# Reading a Nanobody Interface, One Mutation at a Time

The target is a Lactococcin 972 family bacteriocin from Agromyces atrinae.

Target, numbered sequentially: MKRKNSARAAAIATVTAALLLGGSGAAHAVTEYPEGGVWTYGVYEPGSTPYAYSTYKHSYKTHGSSVRTTSGILYRSPDKAPGQTAHVEEATGYLNNKFFYRVNG

Starting nanobody, also numbered sequentially rather than by an antibody scheme: QVQLVETGGGLVQPGGSLKLSCAASGSISSRSSVGWYRQAPGKQRELVATMGRGGLIISEDSVKGRFTISRDNAKNTVYLQMNSLKPEDTAVYYCNAERYSVSGTEYWGQGTQVTVSS

Structure prediction before any mutation:
């Protein structure tokens, strides 16, 4: 029997980015490899405003990424074709950001 | 709606340089990320470089240190400076703009051919 998953529910990994108290930095990037793709997410601070981002690339399945900012609003990348990099970022606060990837659309 | 037009492609020898331009006919909002993708014949279209709203640059490993994305807000234009070109960089290069929302939206240009051969 062949693997016949015509659609998968979006897999959600929630990571609350560490607060960058007293400073900013790129030290909060995390890379994981869920579902055979490459998922990088975190918070960076250009100037004085933190941005949450989520980046995911899958080589052979349609995919995407999302962030939920500290305001609670979910921001989504476009759906990306296999081999393309999905990316989303948005201005936010330092704590309680949530990061997501999705596969199959 | 936003229309994107790429220029600057062409034939170049290995080790050479090219600068691609992408002119937007509509206003690229400050909420948009911009980027360059490429597609070789028979291959999937892949990211070359993108620049997010906050200025975060994401590049393919194979082009890091050689390709530089930039934008000129006054001219509503995105650039890709390509240095130290290799034959494997041969592809059609596409400009892309993305808006992040509940469903995410993207816009593509028509592409410009880059050919690197000796």
């Amino acid at each position: 029997m062949k693997r016949k998953n015509s659609a998968r529910a979006a897999a959600i990994a929630t990571v609350t980015a560490a607060l960058l108290l007293g400073g900013s930095g790129a030290a909060h990037a995390v890379t994981e490899y869920p579902e055979g793709g490459v998922w990088t997410y975190g918070v960076y601070e250009p100037g004085s405003t933190p941005y949450a981002y989520s980046t995911y690339k899958h080589s052979y399945k349609t995919h995407g990424s999302s962030v939920r900012t500290t305001s609670g609003i979910l921001y989504r990348s476009p759906d990306k074709a296999p081999g393309q990099t999905a990316h989303v970022e948005e201005a936010t606060g330092y704590l309680n950001n949530k990061f997501f990837y999705r596969v199959n659309g | 709606q936003v229309q994107l037009v790429e220029t600057g492609g062409g034939l170049v020898q290995p080790g050479g340089s090219l600068k691609l331009s992408c002119a937007a006919s509509g206003s690229i909002s400050s909420r948009s990320s911009v980027g360059w993708y490429r597609q070789a014949p028979g291959k999937q279209r892949e990211l070359v470089a993108t620049m997010g709203r906050g200025g975060l640059i994401i590049s393919e490993d194979s082009v890091k240190g050689r390709f530089t994305i930039s934008r000129d807000n006054a001219k509503n234009t995105v650039y890709l400076q390509m240095n130290s070109l290799k034959p494997e960089d041969t592809a059609v290069y596409y400009c892309n703009a993305e808006r992040y929302s509940v469903s995410g939206t993207e816009y593509w240009g028509q592409g410009t051919q880059v050919t690197v051969s000796s």

Every structure here, and every rise or fall in binding, is a computed prediction that no experiment has confirmed.

## G52F

The first template is the starting nanobody. What happens to predicted binding when G52, in the binder's CDR2, becomes F?

It becomes far weaker, and the template stays as it was. G52 has no side chain and only grazes the target's E89. The model cannot place F52 reliably, so its new contacts are unknown. A likely reason is size: a large aromatic ring may not fit where there was only a hydrogen.

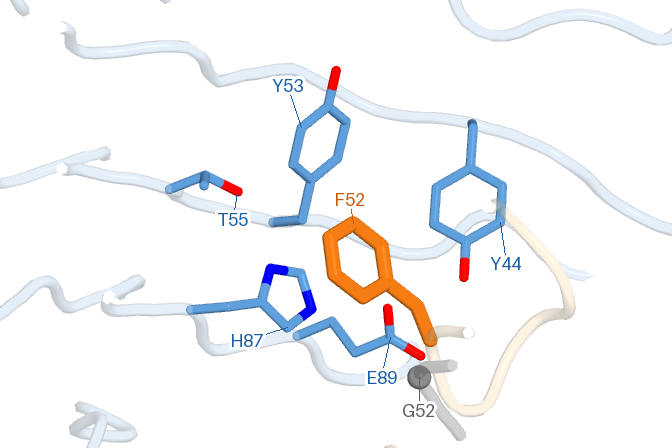
Close-up of G52F, with the old residue gray, the new side chain orange and target residues including H87 and E89 blue. The close-ups each come from a single predicted structure, whose polar contacts are dashed; only those that persist from model to model count as bonds in the text.

## G52L

Does L at the same CDR2 position change the prediction?

Hardly: predicted binding is about the same, so G52 stays in the template. L52 does reach the target, resting against H87 and E89. Nearby, the binder's T50 and E98 also gain contact with H87, and Y100 forms a hydrogen bond to it. In exchange, I58 loses its contact with H87 and Y100 loses its contact with P78. The gains and losses may roughly cancel. L is also smaller than F, which fits the idea that this spot has limited room.

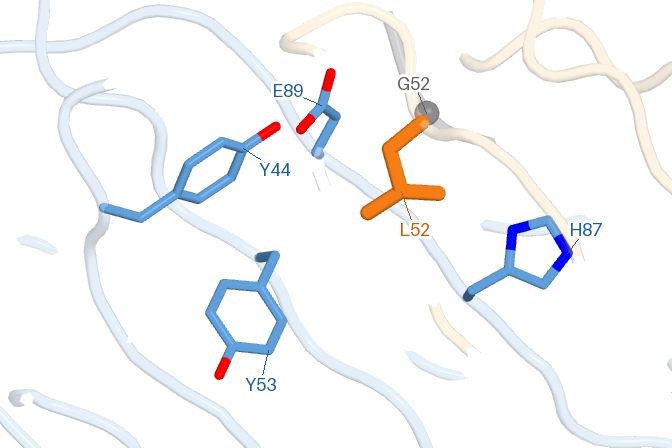
Close-up of G52L, showing the mutated position beside target residues Y44, Y53, H87 and E89.

## I58N

I58 sits near the end of CDR2. What does replacing it with N do?

Predicted binding is far weaker, and the mutation is dropped. In the template, I58 lies against the target's T55 and H87, a contact made by a greasy side chain. The model gives no trustworthy position for N58. N is polar and cannot replace that hydrophobic contact, which probably accounts for at least part of the loss.

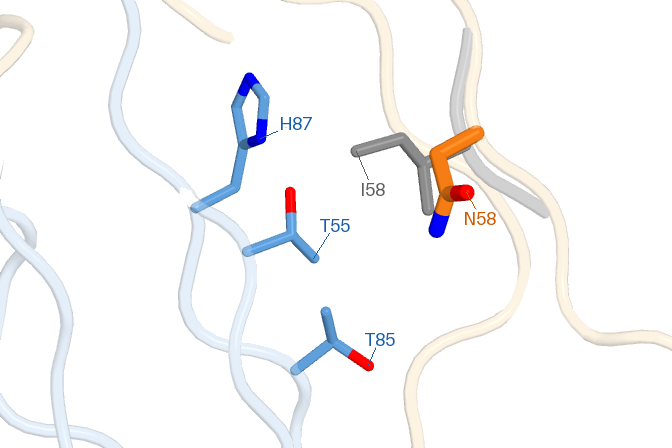
Close-up of I58N, with the variant laid onto the earlier design's pose and target residues T55, T85 and H87 drawn.

## E98V

E98 belongs to CDR3. How does the candidate carrying V there compare with the template?

Its predicted binding is weaker, so E98 remains. E98 touches the target's P78 and forms a salt bridge with K80. Where V98 would settle is uncertain, but V has no charge and cannot form a salt bridge with a lysine. Losing that attraction is the likeliest explanation.

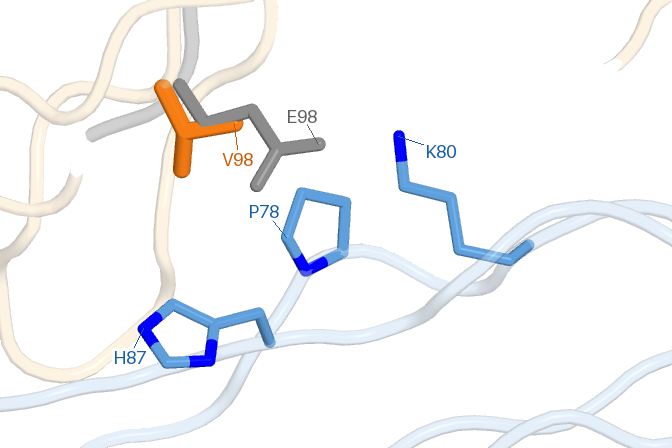
Close-up of E98V, with target residues P78, K80 and H87 in blue.

## V102A

What if V102, further along CDR3, is trimmed to A?

Predicted binding is stronger, and V102A is carried forward into the template. The contacts do not explain why. V102 makes a backbone hydrogen bond to the target's R76, whereas A102 is modelled with only light contact to R76 and L74. All that can be said is that the smaller side chain is compatible with a better prediction.

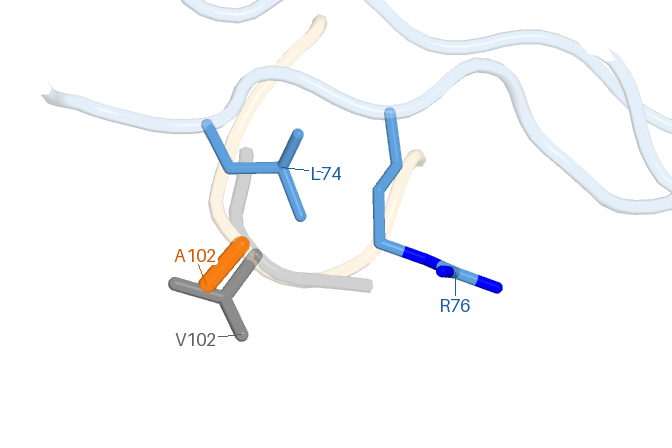
Close-up of V102A, showing the old and new side chains near target residues L74 and R76.

## G52E

With A102 now in the template, position 52 comes up again. Can G52 become E?

Not without cost: predicted binding is far weaker, and G52 is kept. The glycine lies close to the target's E89, and the modelled position of E52 cannot be trusted. Charge offers a plausible reason, since a second acid near E89 would be repelled. The uncharged L52 brought no such penalty, though F52 shows that lacking a charge is not enough.

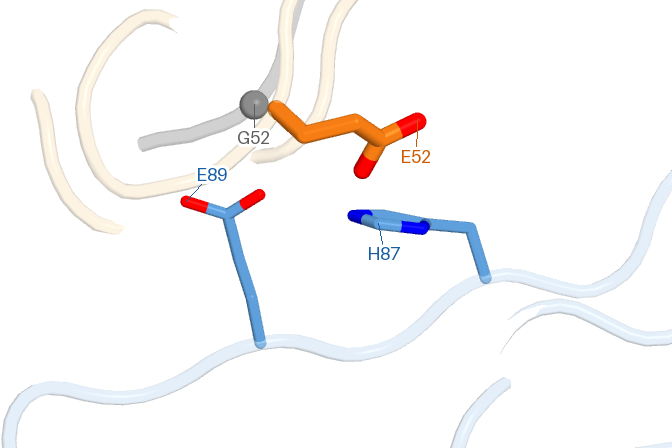
Close-up of G52E, with the variant laid onto the earlier design's pose and target residues H87 and E89 drawn.

## G55D

G55 is another CDR2 glycine. What does D do in its place?

Predicted binding is far weaker, and the template does not change. G55 has no side chain to offer, but its backbone hydrogen bonds to the target's Y44. No dependable placement of D55 emerges, so whether that bond survives is unknown. The added bulk and charge may disturb a stretch of chain that works through its backbone.

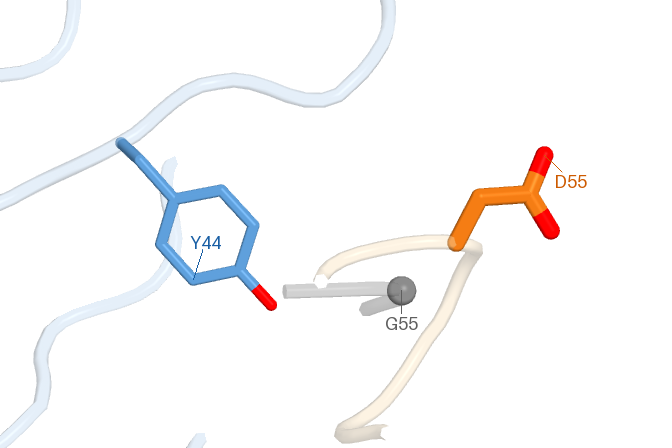
Close-up of G55D, with the variant laid onto the earlier design's pose and target residue Y44 drawn.

## G54R

Next door is G54, also in CDR2. Does R at this position alter predicted binding?

Yes, it is weaker, and G54 stays. The backbone of G54 hydrogen bonds to the target's Y44 and E89. R54 instead lies against P46 and Y51 and forms a hydrogen bond to Y51. Those are real additions in the model, but the backbone bonds of G54 disappear, along with those from G55 and L56 to Y44. The new side-chain contacts probably do not repay the lost backbone network.

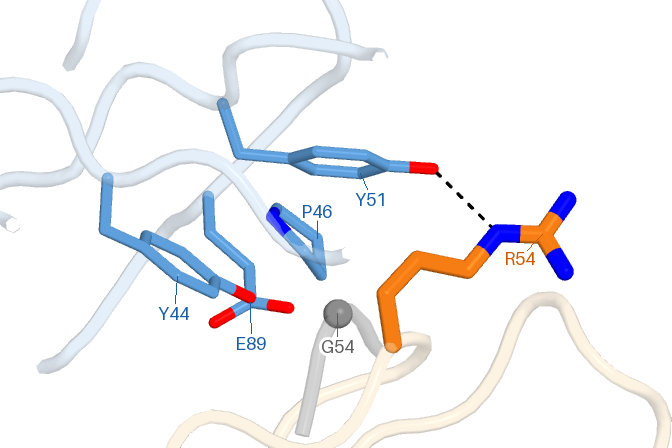
Close-up of G54R, with target residues Y44, P46, Y51 and E89 in blue.

## E98Y

Back in CDR3, how does Y fare at position 98?

Predicted binding is far weaker, so the template keeps E98, with its contact to the target's P78 and its salt bridge to K80. The model cannot say with confidence where Y98 goes. Y is large and aromatic, but it normally carries no charge, so it cannot replace the salt bridge. This agrees with the result for V98.

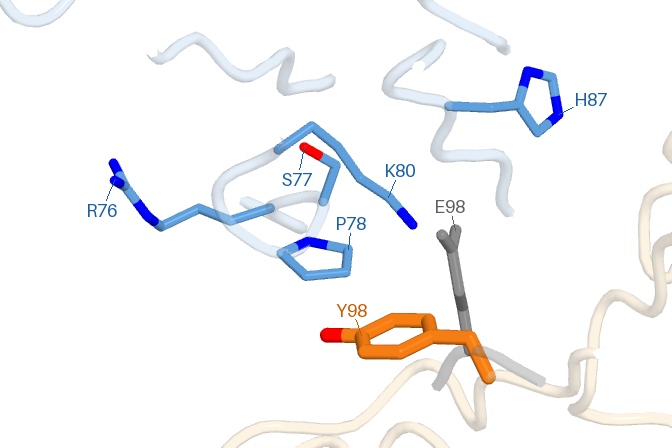
Close-up of E98Y, with target residues R76, S77, P78, K80 and H87 drawn.

## N96Q

N96 lies at the start of CDR3. What follows when it becomes Q, which has the same amide group on a longer side chain?

Predicted binding is far weaker, and N96 is retained. The size of the drop is surprising, because N96 makes only slight contact with the target's K80. Q96 has no reliable modelled position either. The contacts do not explain the result; the extra length may matter, but that is only a guess.

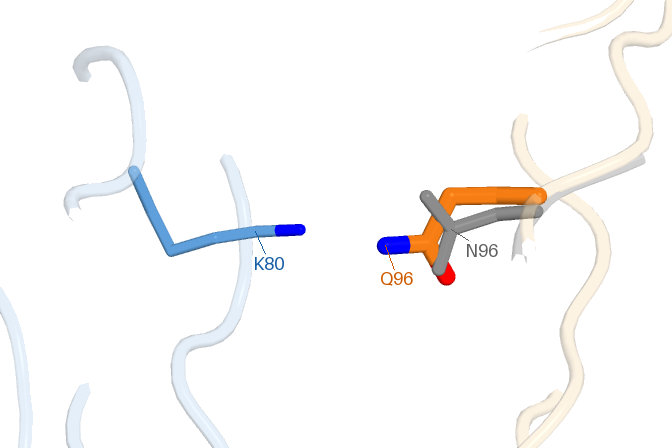
Close-up of N96Q, showing the mutated position and target residue K80.

## E98T

What does T, a small polar residue, do at position 98?

It makes predicted binding far weaker, and E98 stays. The position of T98 is too uncertain to list its contacts. T can form hydrogen bonds but has no negative charge for the target's K80. Greasy V, aromatic Y and polar T all lack that charge, and all score below E in the predictions.

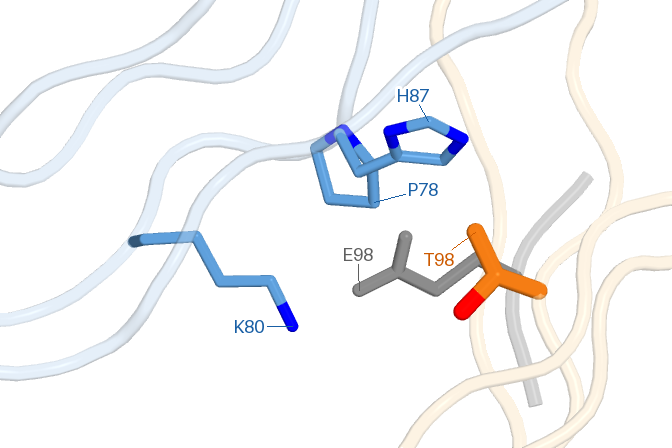
Close-up of E98T, with target residues P78, K80 and H87 in blue.

## Y100N

Y100 is near the middle of CDR3. Is predicted binding different when it becomes N?

It is about the same, so Y100 remains in the template. This is notable, because Y100 touches the target's S77, P78, H87, V88 and E89, and its side chain hydrogen bonds to the backbone of H87. N100 gives up that broad contact and instead hydrogen bonds to the backbone of E89. The binder's R53 also gains contact with E90. These gains may offset the lost aromatic surface.

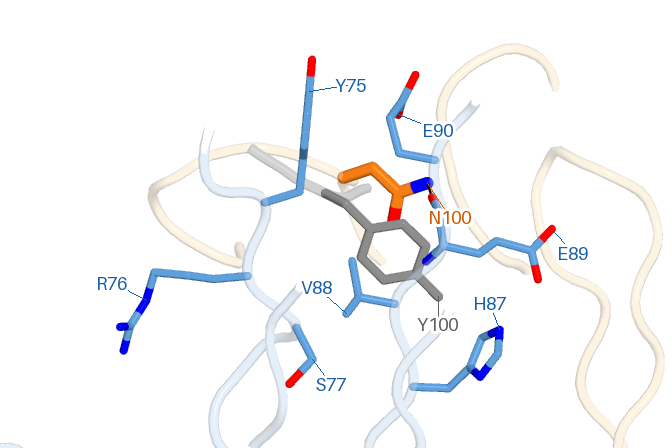
Close-up of Y100N, with target residues including H87, V88, E89 and E90 drawn.

## T105I

T105 lies towards the end of CDR3. What does I do there?

Predicted binding is far weaker, and the mutation is not kept. T105 only brushes the target's P78, so little direct contact was at stake. The model leaves I105 without a dependable position. I is bulkier than T and lacks its hydroxyl group, but the contacts do not show which difference matters, if either.

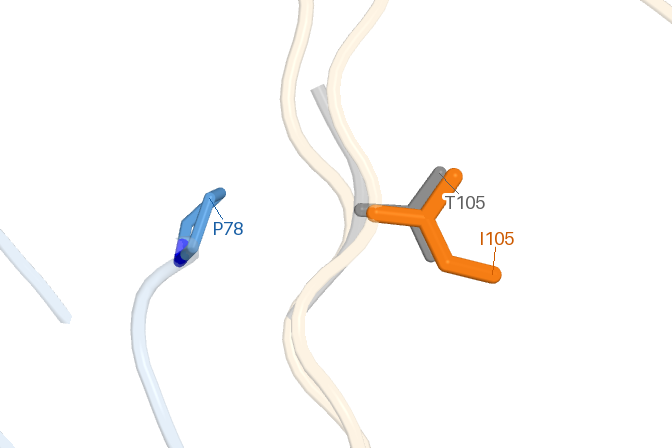
Close-up of T105I, showing the old and new side chains near target residue P78.

## E98D

D has the same charge as E on a shorter side chain. What does it do at position 98?

Predicted binding is far stronger, and E98D joins V102A in the template. D98 keeps the salt bridge to the target's K80 and the contact with P78, and it also lies against K80. Elsewhere, the binder's R31 now touches Y75 and forms a salt bridge with E90. Y100 loses its contacts with S77 and P78 and its hydrogen bond to the backbone of H87. The likely benefit is a retained charge on a shorter side chain, together with the new R31 contacts.

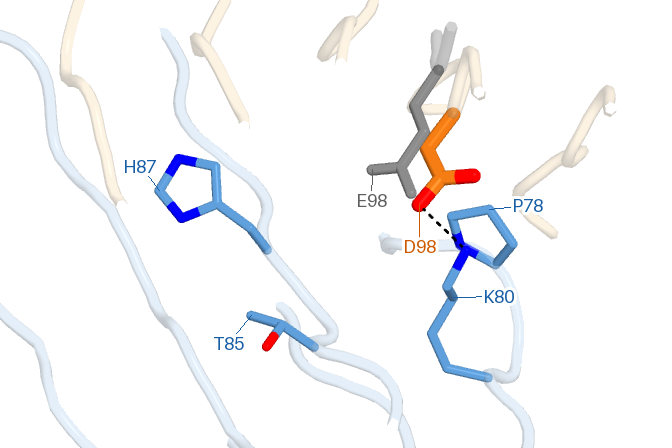
Close-up of E98D, with target residues P78, K80, T85 and H87 in blue.

## R99S

R99 sits beside the new D98 in CDR3. Does changing it to S matter?

Little, it seems: predicted binding is about the same, and R99 stays. Both R99 and S99 make only faint contact with the target's R76 and P78. The binder's framework residue Q44 does lose a hydrogen bond to the backbone of S59, without a clear effect on the prediction. A side chain that contributes so little contact can probably be shortened cheaply.

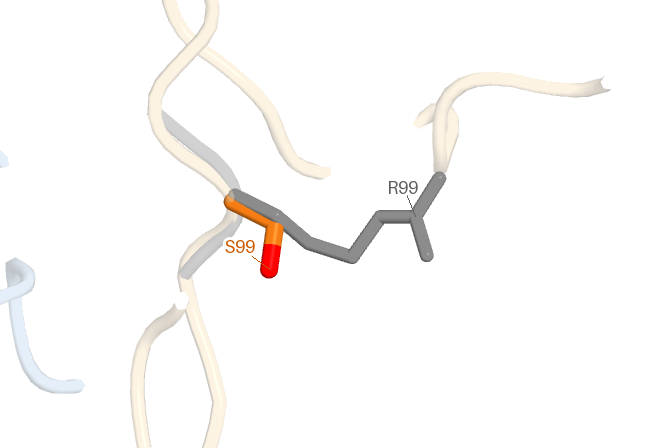
Close-up of R99S, where no target residue is close enough to be drawn.

## E106P

What becomes of predicted binding when E106, at the end of CDR3, is replaced by P?

It is stronger, and E106P is carried forward. P106 keeps the contact with the target's P78 but loses the salt bridge that E106 made with K80. Three other hydrogen bonds also go: Q44 to the backbone of S59, and those from the backbones of R53 and A102 to E89 and R76. The listed contacts therefore do not explain the gain. One point is clear: D98 still pairs with K80, so that lysine is not left without a partner.

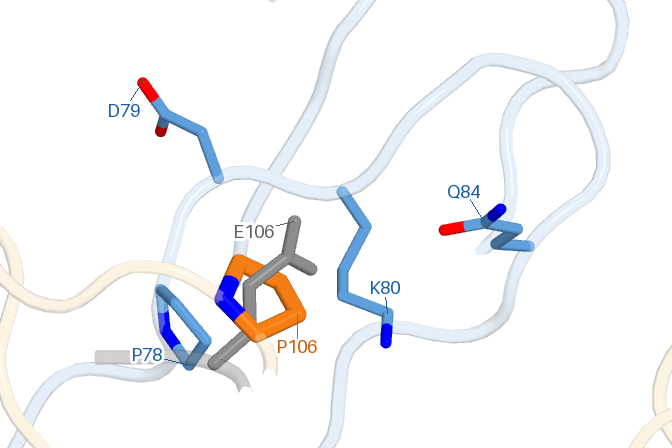
Close-up of E106P, with target residues P78, D79, K80 and Q84 drawn.

## The resulting design

The best design combines V102A, E98D and E106P, and its predicted binding is far stronger than that of the starting nanobody.

Final nanobody: QVQLVETGGGLVQPGGSLKLSCAASGSISSRSSVGWYRQAPGKQRELVATMGRGGLIISEDSVKGRFTISRDNAKNTVYLQMNSLKPEDTAVYYCNADRYSASGTPYWGQGTQVTVSS

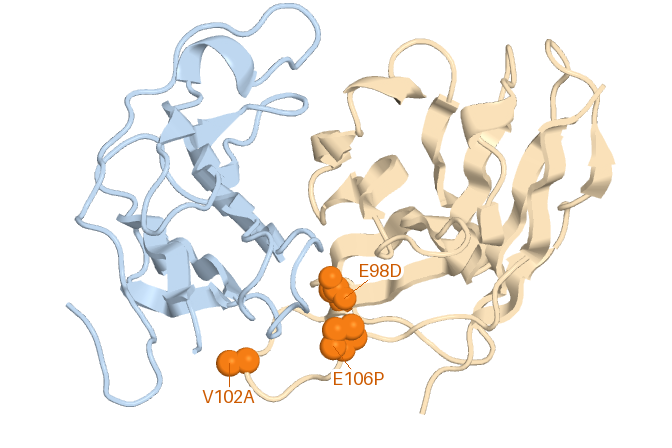
The whole final complex, with the target pale blue, the binder pale orange and the side chains that differ from the start shown as orange spheres.

## What this target wants from a binder

The clearest lesson concerns the target's K80. The predictions favor an acid at binder position 98, and D over E; V, Y and T all do worse. Position 106 does not need a charge as well: P is favored over E in a template that already has D98, though the reason is unclear.

In CDR2, the predictions favor a hydrophobic residue at 58, facing T55 and H87, with N as the only alternative tried. They also favor glycine at 54 and 55, where the binder's backbone hydrogen bonds to the target. Position 52 accepts G or L, but F and E are best avoided, perhaps because of size in one case and charge in the other.

In CDR3, A is preferred to V at 102. Positions 99 and 100 look more tolerant, although Y100N was tried only before D98 was in place. N96 and T105 are best left alone: the one replacement tried at each was costly, for reasons the contacts do not reveal.

R31 pairs with the target's E90 in the final model, and R53 does so too. Neither was mutated, so their importance is an inference. The same holds for L56, which meets Y44 and Y53, and for framework residues Y37 and L47, which meet the target around Q84 and T85. Overall, the predictions favor an acid for K80, basic residues near E90, a greasy contact at H87 and an undisturbed glycine backbone beside Y44.